Scientist: The target is PurS, a subunit of phosphoribosylformylglycinamidine synthase from Actinomycetota: MTFDFRVSIERKPGLSDPEGTTTRKALTDLGFDGVHSVAFGRIIAISVEAADEASARDEVAAMCDKLLANPVMETYTIEPAT

The starting design is a 67-residue minibinder: SIRIYIYEARLNFPDGRNIRFTLAVIYDEDGNVRVRGLGEYDDEEARALFAAVAEIKKDMAEERLRQ

Backbone model:
């Protein structure tokens, strides 16, 4: 069976985010003073063939651990794409 | 060739609330950059915030191309 996932990859909490910092400052200049911080992340859509969803999710997690995310700097979440 | 990168921008507020925007940053074959939203936002303030973030992201992407 084919299972579709949406993987969100972001920098770990507490690490600097230069694009986020620049964006927050620009938002303040535009009058959006209520935003405390901005973070940018990547979204990767992945389709996996597996026997069940749990097996498919484990395979995607392995991809994230080994390749898609930087384990030092980033965290990821895996959600069903429906 | 056209390159498309999908980003999620998360805006955090002091009360712990957040708003998330999904953005496509598109680099076309001529070196132009476009940014498109991949969701629908019915709240006028959320739409205004999205438009501002998209424009800022586009400006940053264009600056990176010049380097």
């Amino acid at each position: 069976m084919t299972f579709d996932f949406r993987v969100s990859i972001e920098r770990k909490p507490g690490l600097s985010d230069p694009e986020g910092t620049t964006t927050r400052k620009a938002l303040t200049d535009l009058g959006f003073d209520g935003v405390h911080s901005v973070a940018f992340g990547r979204i990767i859509a992945i389709s996996v063939e597996a026997a069940d969803e749990a097996s498919a999710r484990d395979e995607v997690a392995a991809m994230c651990d080994k390749l898609l995310a930087n384990p030092v700097m980033e965290t990821y979440t895996i959600e069903p794409a429906t | 060739s056209i390159r498309i990168y999908i980003y999620e921008a998360r805006l955090n507020f002091p009360d712990g609330r957040n708003i998330r925007f999904t953005l496509a940053v598109i680099y076309d074959e001529d070196g132009n950059v476009r940014v498109r939203g991949l969701g629908e936002y019915d709240d006028e303030e959320a739409r205004a915030l999205f438009a501002a973030v998209a424009e800022i992201k586009k400006d940053m992407a264009e600056e990176r191309l010049r380097q």

Where do they meet?

Colleague: The binder's first strand pairs with the target strand running from His36 to Ile43. Its helix lies against the target's helix around Glu19 to Leu27, and against target Phe32 and Phe40. All structures and outcomes here are computed predictions, not measurements. Each trial mutates the binder and is compared with the reference, the best design so far.

Scientist: Trial 1 makes R10Q, L49I and A52K. On the first strand, Arg10 forms a salt bridge with target Glu10, while helix residues Leu49 and Ala52 touch target Phe32. What happens?

Colleague: It ranks worse, with no reliable binding pose. Glutamine cannot keep the salt bridge, and lysine may fit poorly beside Phe32, but the effects can't be separated.

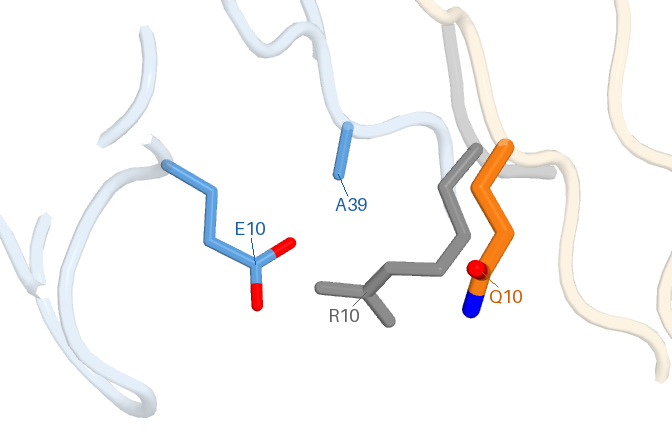
R10Q near target Glu10 and Ala39, with the old side chain gray, the new one orange and target residues blue. In every panel, a dashed line is a polar contact in that particular model; the description keeps to bonds found in a majority of the models.

Scientist: Trial 2 makes E8I and R64H. Strand residue Glu8 pairs with target Arg6 but sits near the like-charged target Glu10. Helix residue Arg64 pairs with target Glu19.

Colleague: Predicted affinity increases greatly, and this becomes the reference. Ile8 keeps the backbone bond to target Gly41 and packs against Ser8, Glu10 and Ile43. Binder Arg20 gains a hydrogen bond to target Ser8, while His64 only grazes Glu19. Replacing charge repulsion with a strand-friendly hydrophobic residue plausibly outweighs the lost salt bridges, though neither mutation is tested alone.

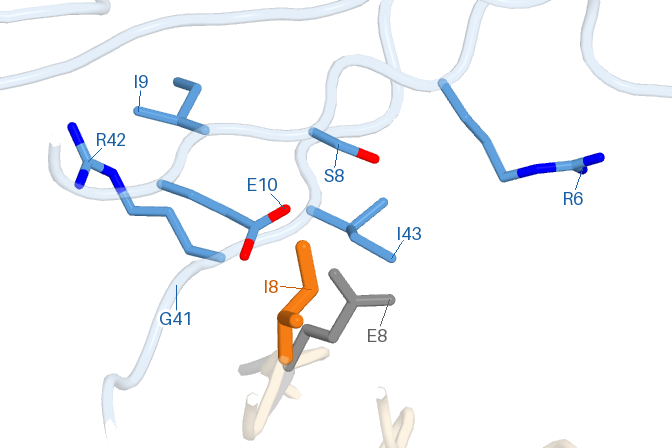
E8I among target Arg6, Ser8, Glu10, Gly41 and Ile43.

Scientist: Trial 3 makes I6L, Y7R and P14K. Strand residues Ile6 and Tyr7 rest on target Ile43 and brush Gly41 and Arg42, respectively. Loop residue Pro14 touches target His36.

Colleague: It ranks better, so all three carry forward into the reference. Leu6 keeps the old contacts, Arg7 lies against target Arg42, and Lys14 hydrogen bonds to the backbone of target Asp33 and Gly34. Unlike proline, lysine has a backbone NH to donate, which may extend the strand pairing.

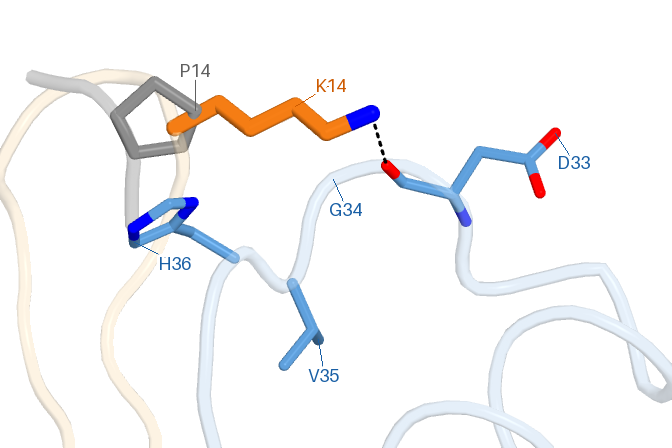
P14K beside target Asp33, Gly34 and His36.

Scientist: Trial 4 makes T22R and I56L. Binder Thr22, on the second strand, grazes target Ile43. Helix residue Ile56 contacts target Thr23, Ala26 and Leu27.

Colleague: Predicted affinity decreases. Arg22 reaches Ile43 and Leu56 keeps the same partners, but binder Met60 loses target Thr22. Leucine's different branching may nudge the helix.

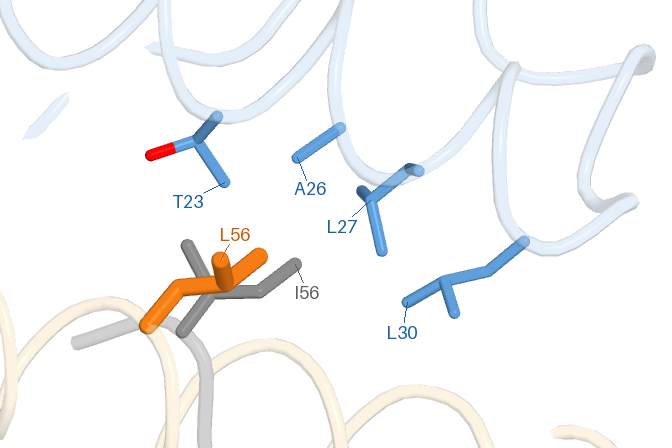
I56L facing target Thr23, Ala26 and Leu27.

Scientist: Trial 5 combines F13L, L49F and I56L. Phe13, on the first strand, covers target Gly34 and Val35. Leu49 now touches target Leu27 and Phe32, and Ile56 sits as before.

Colleague: This one ranks far worse. Leu13 keeps only Val35, Phe49 trades Phe32 for target Thr23, and Leu56 shifts to target Thr22. Met60 loses target Thr22 and Phe40. The helix seems displaced, perhaps by the bulkier ring at 49.

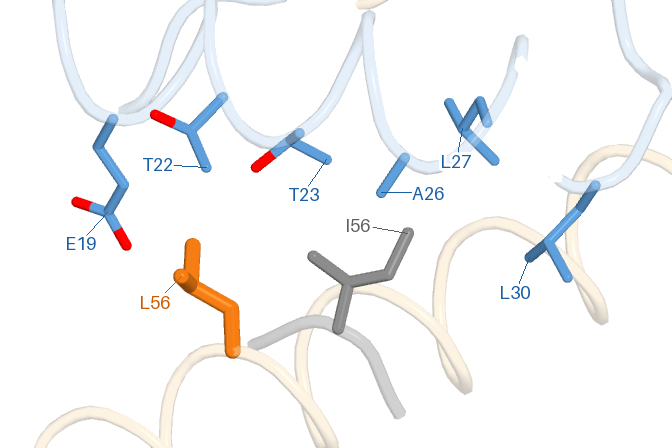
I56L with target Thr22, Thr23, Ala26 and Leu27.

Scientist: Trial 6 pairs N12T with L49F. Strand residue Asn12 hydrogen bonds with target His36 and Ser37, and Leu49 lies against Leu27 and Phe32.

Colleague: It is predicted to bind far more weakly. Thr12 keeps those bonds and adds to them, but Phe49 again loses Phe32, and binder Lys57 and Met60 leave target Phe40. That points toward poor helix packing.

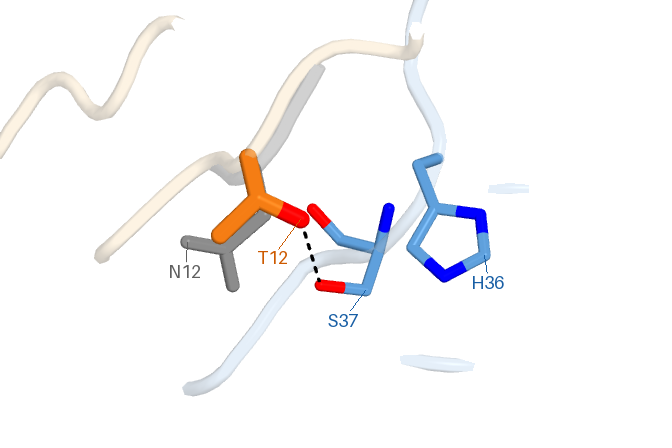
N12T opposite target His36 and Ser37.

Scientist: Trial 7 makes F13L, T22R and L65A. Phe13 covers target Gly34 and Val35, binder Thr22 skims Ile43, and helix residue Leu65 has no lasting target contact.

Colleague: The design ranks worse. Leu13 again loses Gly34, Arg22 meets Ile43, and Ala65 stays clear. Lys14 gains contacts with target Asp33 and Val35, but these may not replace the ring's broad coverage.

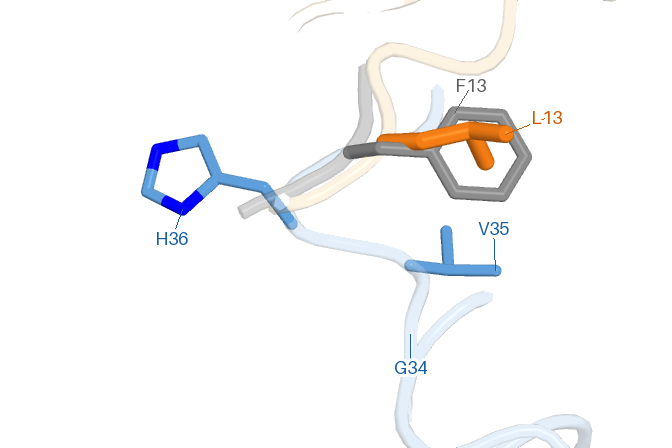
F13L beside target Gly34, Val35 and His36.

Scientist: Trial 8 makes L6I, R7D and A48T. Leu6 rests on target Ile43, Arg7 on Arg42, and helix residue Ala48 now just brushes Phe32.

Colleague: Predicted affinity decreases. Ile6 holds the same contacts and Thr48 meets Phe32, but Asp7 hardly reaches Arg42. Despite its complementary charge, aspartate may be too short, and it suits strands poorly.

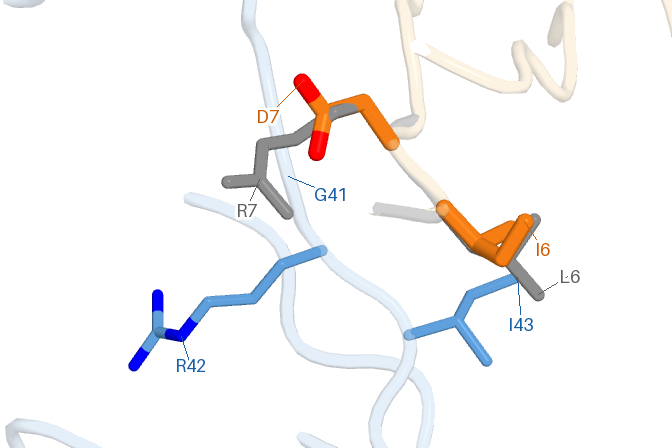
L6I and R7D along target Gly41, Arg42 and Ile43.

Scientist: Trial 9 makes I56L and K57F. Ile56 touches target Thr23, Ala26 and Leu27. Its neighbor Lys57 lies on target Phe40 and forms a salt bridge with Glu19.

Colleague: It ranks far worse. Phe57 keeps Phe40 but loses Glu19, Leu56 loses Thr23, and Met60 loses target Thr22. Lysine probably suits this spot by offering both a hydrocarbon stem and a charged tip.

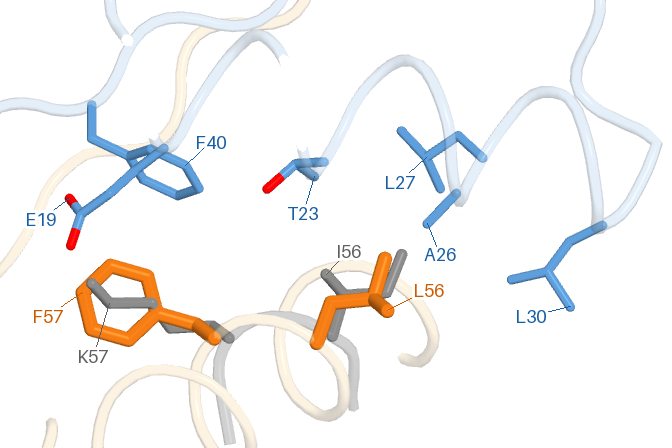
I56L and K57F near target Glu19, Thr23, Leu27 and Phe40.

Scientist: Trial 10 makes R7I and R10Y, replacing the arginines that meet target Arg42 and Glu10.

Colleague: Predicted affinity decreases sharply. Ile7 touches target Phe40 instead, and Tyr10 lies against Glu10 and Ala39 with no charge to offer. Binder Arg20 also loses its salt bridge with Glu10 and its bond to Ser8, so a wider polar network seems to unravel.

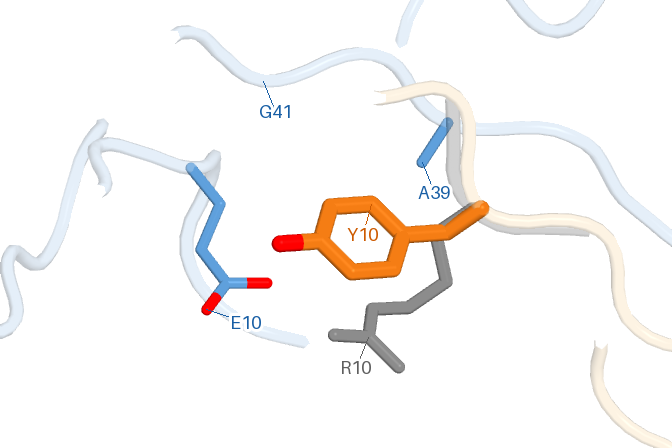
R10Y beside target Glu10, Ala39 and Gly41.

Scientist: Trial 11 makes R10N and F13T, changing the salt bridge partner of target Glu10 and the ring over Gly34 and Val35.

Colleague: The result ranks far worse. Asn10 still hydrogen bonds to Glu10, but Thr13 makes only glancing contacts. A neutral bond and a small side chain are probably poor substitutes for charge pairing and aromatic packing.

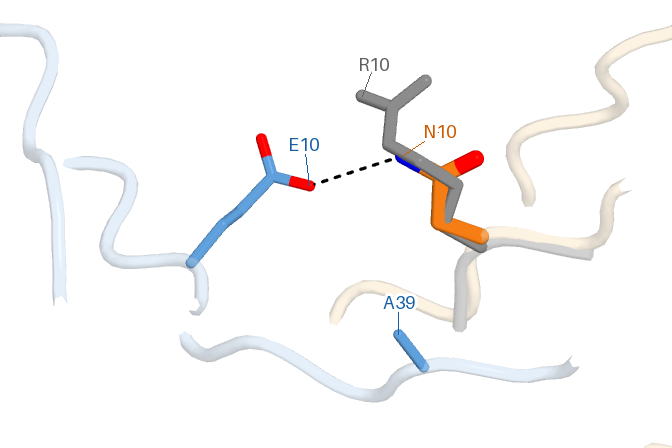
R10N with target Glu10 and Ala39.

Scientist: Trial 12 makes R10E and L49R. Arg10 pairs with target Glu10, and Leu49 sits against Leu27 and Phe32.

Colleague: It is predicted to bind far more weakly, and no dependable pose emerges. Glutamate would face a like charge, and arginine would put a charge in a hydrophobic patch. Either could be responsible.

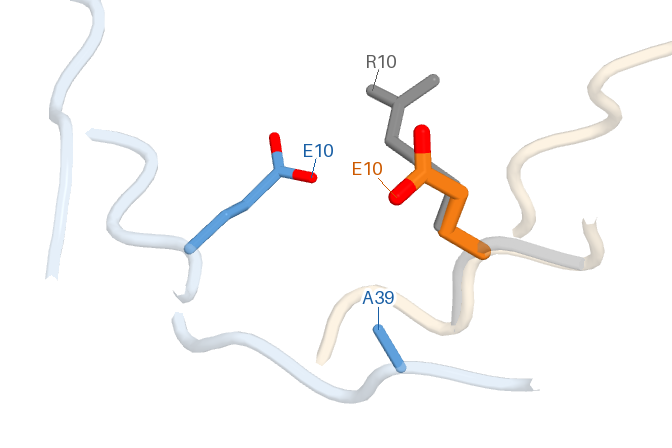
R10E near target Glu10 and Ala39.

Scientist: Trial 13 makes L23R, L49W and M60R. Second-strand Leu23 grazes target Phe40, Leu49 touches Leu27 and Phe32, and helix residue Met60 contacts target Glu19, Thr22 and Phe40.

Colleague: It ranks far worse, and the binder's placement is uncertain. Tryptophan may overfill the space at 49, while the arginines bring charge near Phe40.

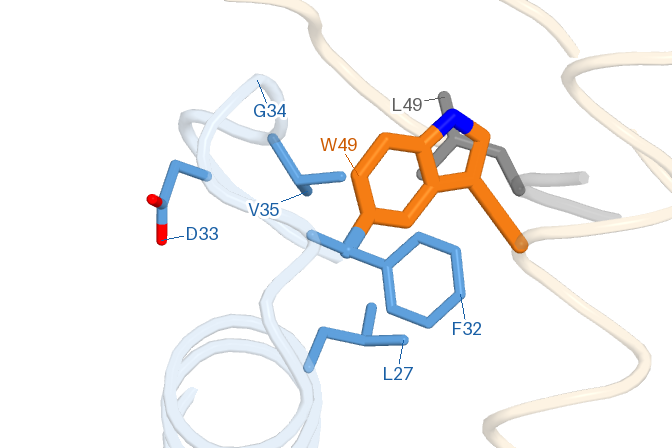
L49W near target Leu27 and Phe32.

Scientist: Trial 14 makes A9P and R20E. First-strand Ala9 touches target Phe40, and second-strand Arg20 bonds with target Ser8 and Glu10.

Colleague: Predicted affinity decreases steeply, with no trustworthy pose. Proline probably distorts the pairing strand, and glutamate would repel Glu10.

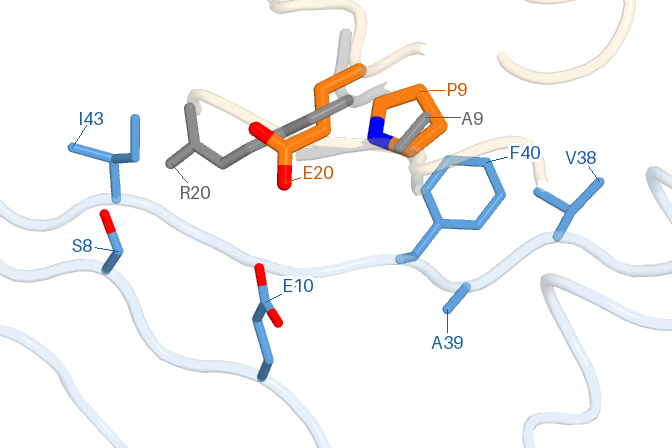
A9P and R20E near target Ser8, Glu10 and Phe40.

Scientist: Trial 15 makes I8V and L11N. Ile8 contacts target Ser8, Glu10, Gly41 and Ile43, while Leu11, on the same strand, rests on Val35 and Val38.

Colleague: This ranks far worse, without a convincing pose. Valine only trims the side chain, so a polar asparagine against the target's valines is the likelier cause, though it isn't isolated.

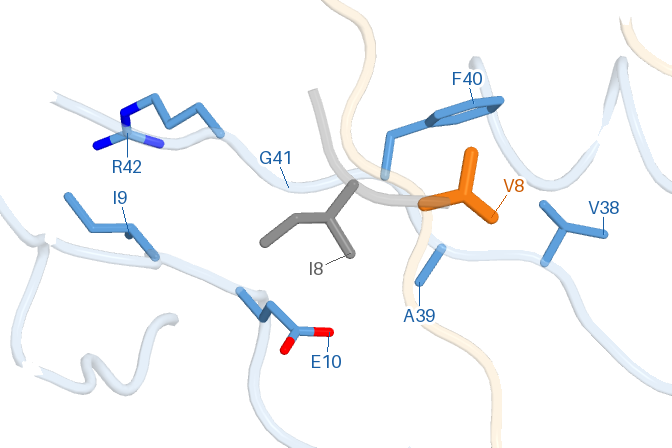
I8V laid onto the reference's pose, with target Glu10, Phe40 and Gly41.

Scientist: Trial 16 makes N12D, E55Q and M60Q. Asn12 bonds with target His36 and Ser37, helix residue Glu55 has no persistent target contact, and Met60 touches target Glu19, Thr22 and Phe40.

Colleague: It is predicted to bind more weakly. Asp12 keeps its bonds and Gln55 stays clear, but Gln60 trades its packing for a hydrogen bond to target Thr23. Although Arg7 gains a salt bridge with target Glu19, Arg10 loses its own with Glu10. The lost packing and charge pair may both matter.

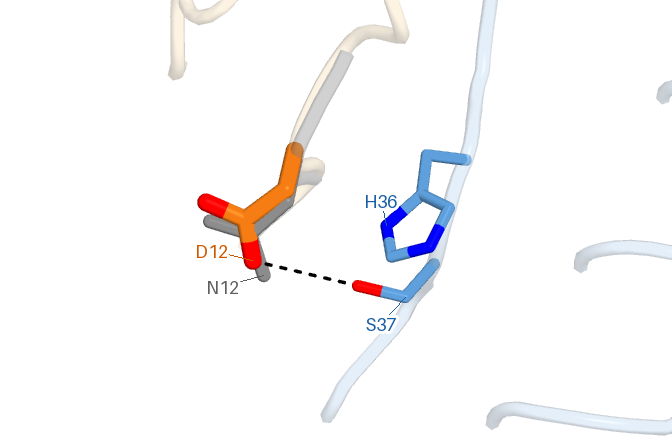
N12D opposite target His36 and Ser37.

Scientist: Trial 17 makes K14Q, L49G and K57N. Lys14 bonds to target Asp33 and Gly34, Leu49 meets Leu27 and Phe32, and Lys57 meets Glu19 and Phe40.

Colleague: It ranks far worse and has no clear pose. Glycine removes packing and tends to loosen helices, while asparagine cannot keep the salt bridge. Glutamine's share is unclear.

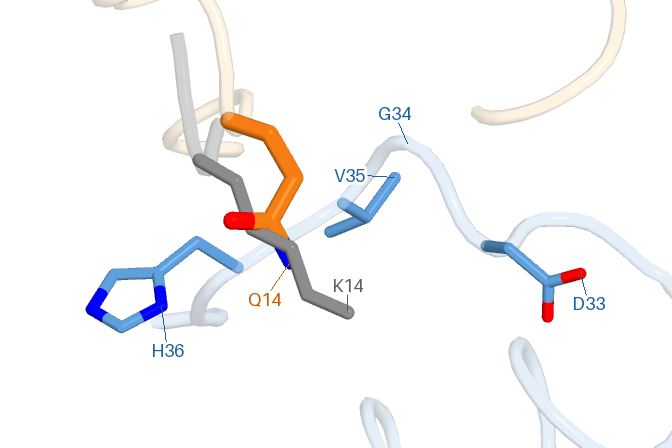
K14Q near target Asp33, Gly34 and His36.

Scientist: Trial 18 makes T22Q and I56V. Binder Thr22 brushes target Ile43, and Ile56 spans Thr23, Ala26 and Leu27.

Colleague: Predicted affinity is about unchanged, and the reference stays. Gln22 settles against Ile43, while Val56 keeps only Thr23. The gain may offset the loss, or valine's isoleucine-like branching may be enough.

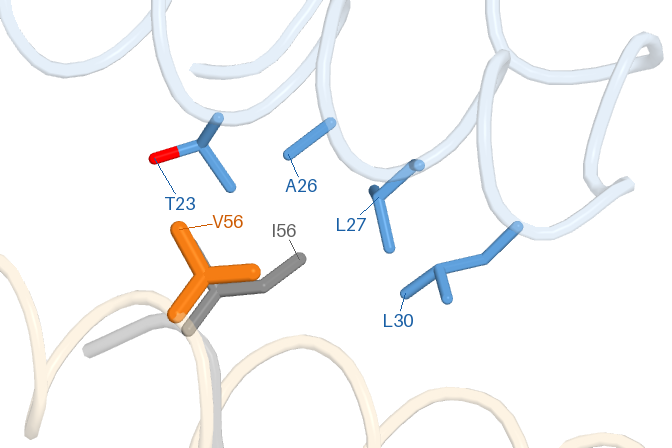
I56V facing target Thr23, Ala26 and Leu27.

Scientist: Trial 19 makes R20A and M60H. Arg20 bonds with target Ser8 and Glu10, and Met60 touches target Glu19, Thr22 and Phe40.

Colleague: It ranks worse. Ala20 no longer holds the target, and His60 hydrogen bonds to Glu19 but loses Thr22 and Phe40. That bond apparently cannot repay the lost salt bridge and packing.

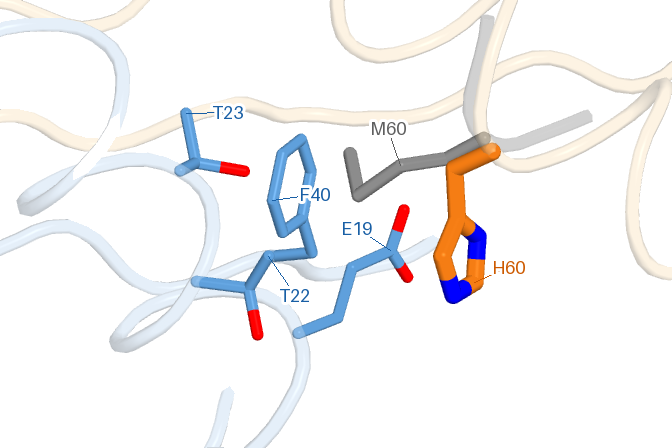
M60H among target Glu19, Thr22 and Phe40.

Scientist: Which design is best overall?

Colleague: The one from trial 3, carrying I6L, Y7R, E8I, P14K and R64H. It ranks far better than the start, with a confidently predicted interface: SIRIYLRIARLNFKDGRNIRFTLAVIYDEDGNVRVRGLGEYDDEEARALFAAVAEIKKDMAEEHLRQ

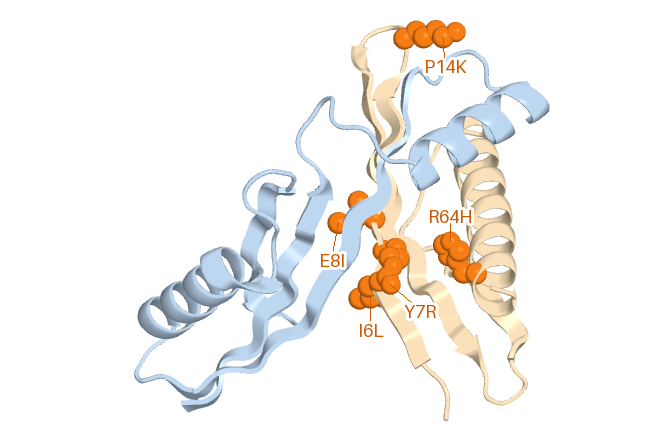
The final complex, with the target pale blue, the binder pale orange and side chains that differ from the start as orange spheres.

Scientist: So what does this target want from a binder?

Colleague: The predictions favor a strand that pairs along target Gly34 to Ile43, though every trial mixes mutations, so individual preferences are inferences. That strand does best with hydrophobic residues at binder positions 6, 8 and 11, alanine at 9, an aromatic ring at 13, a hydrogen-bonding side chain at 12 and lysine at 14. Arginine suits position 7, and arginines at 10 and 20 complement target Glu10.

On the binder's helix, the predictions favor leucine at 49 against target Leu27 and Phe32, isoleucine or perhaps valine at 56, and lysine at 57 and methionine at 60 spanning target Glu19 and Phe40. They argue against acidic residues near target Glu10, proline within the pairing strand, polar residues at 11 or 60, leucine at 56, and changes of size or shape at 49.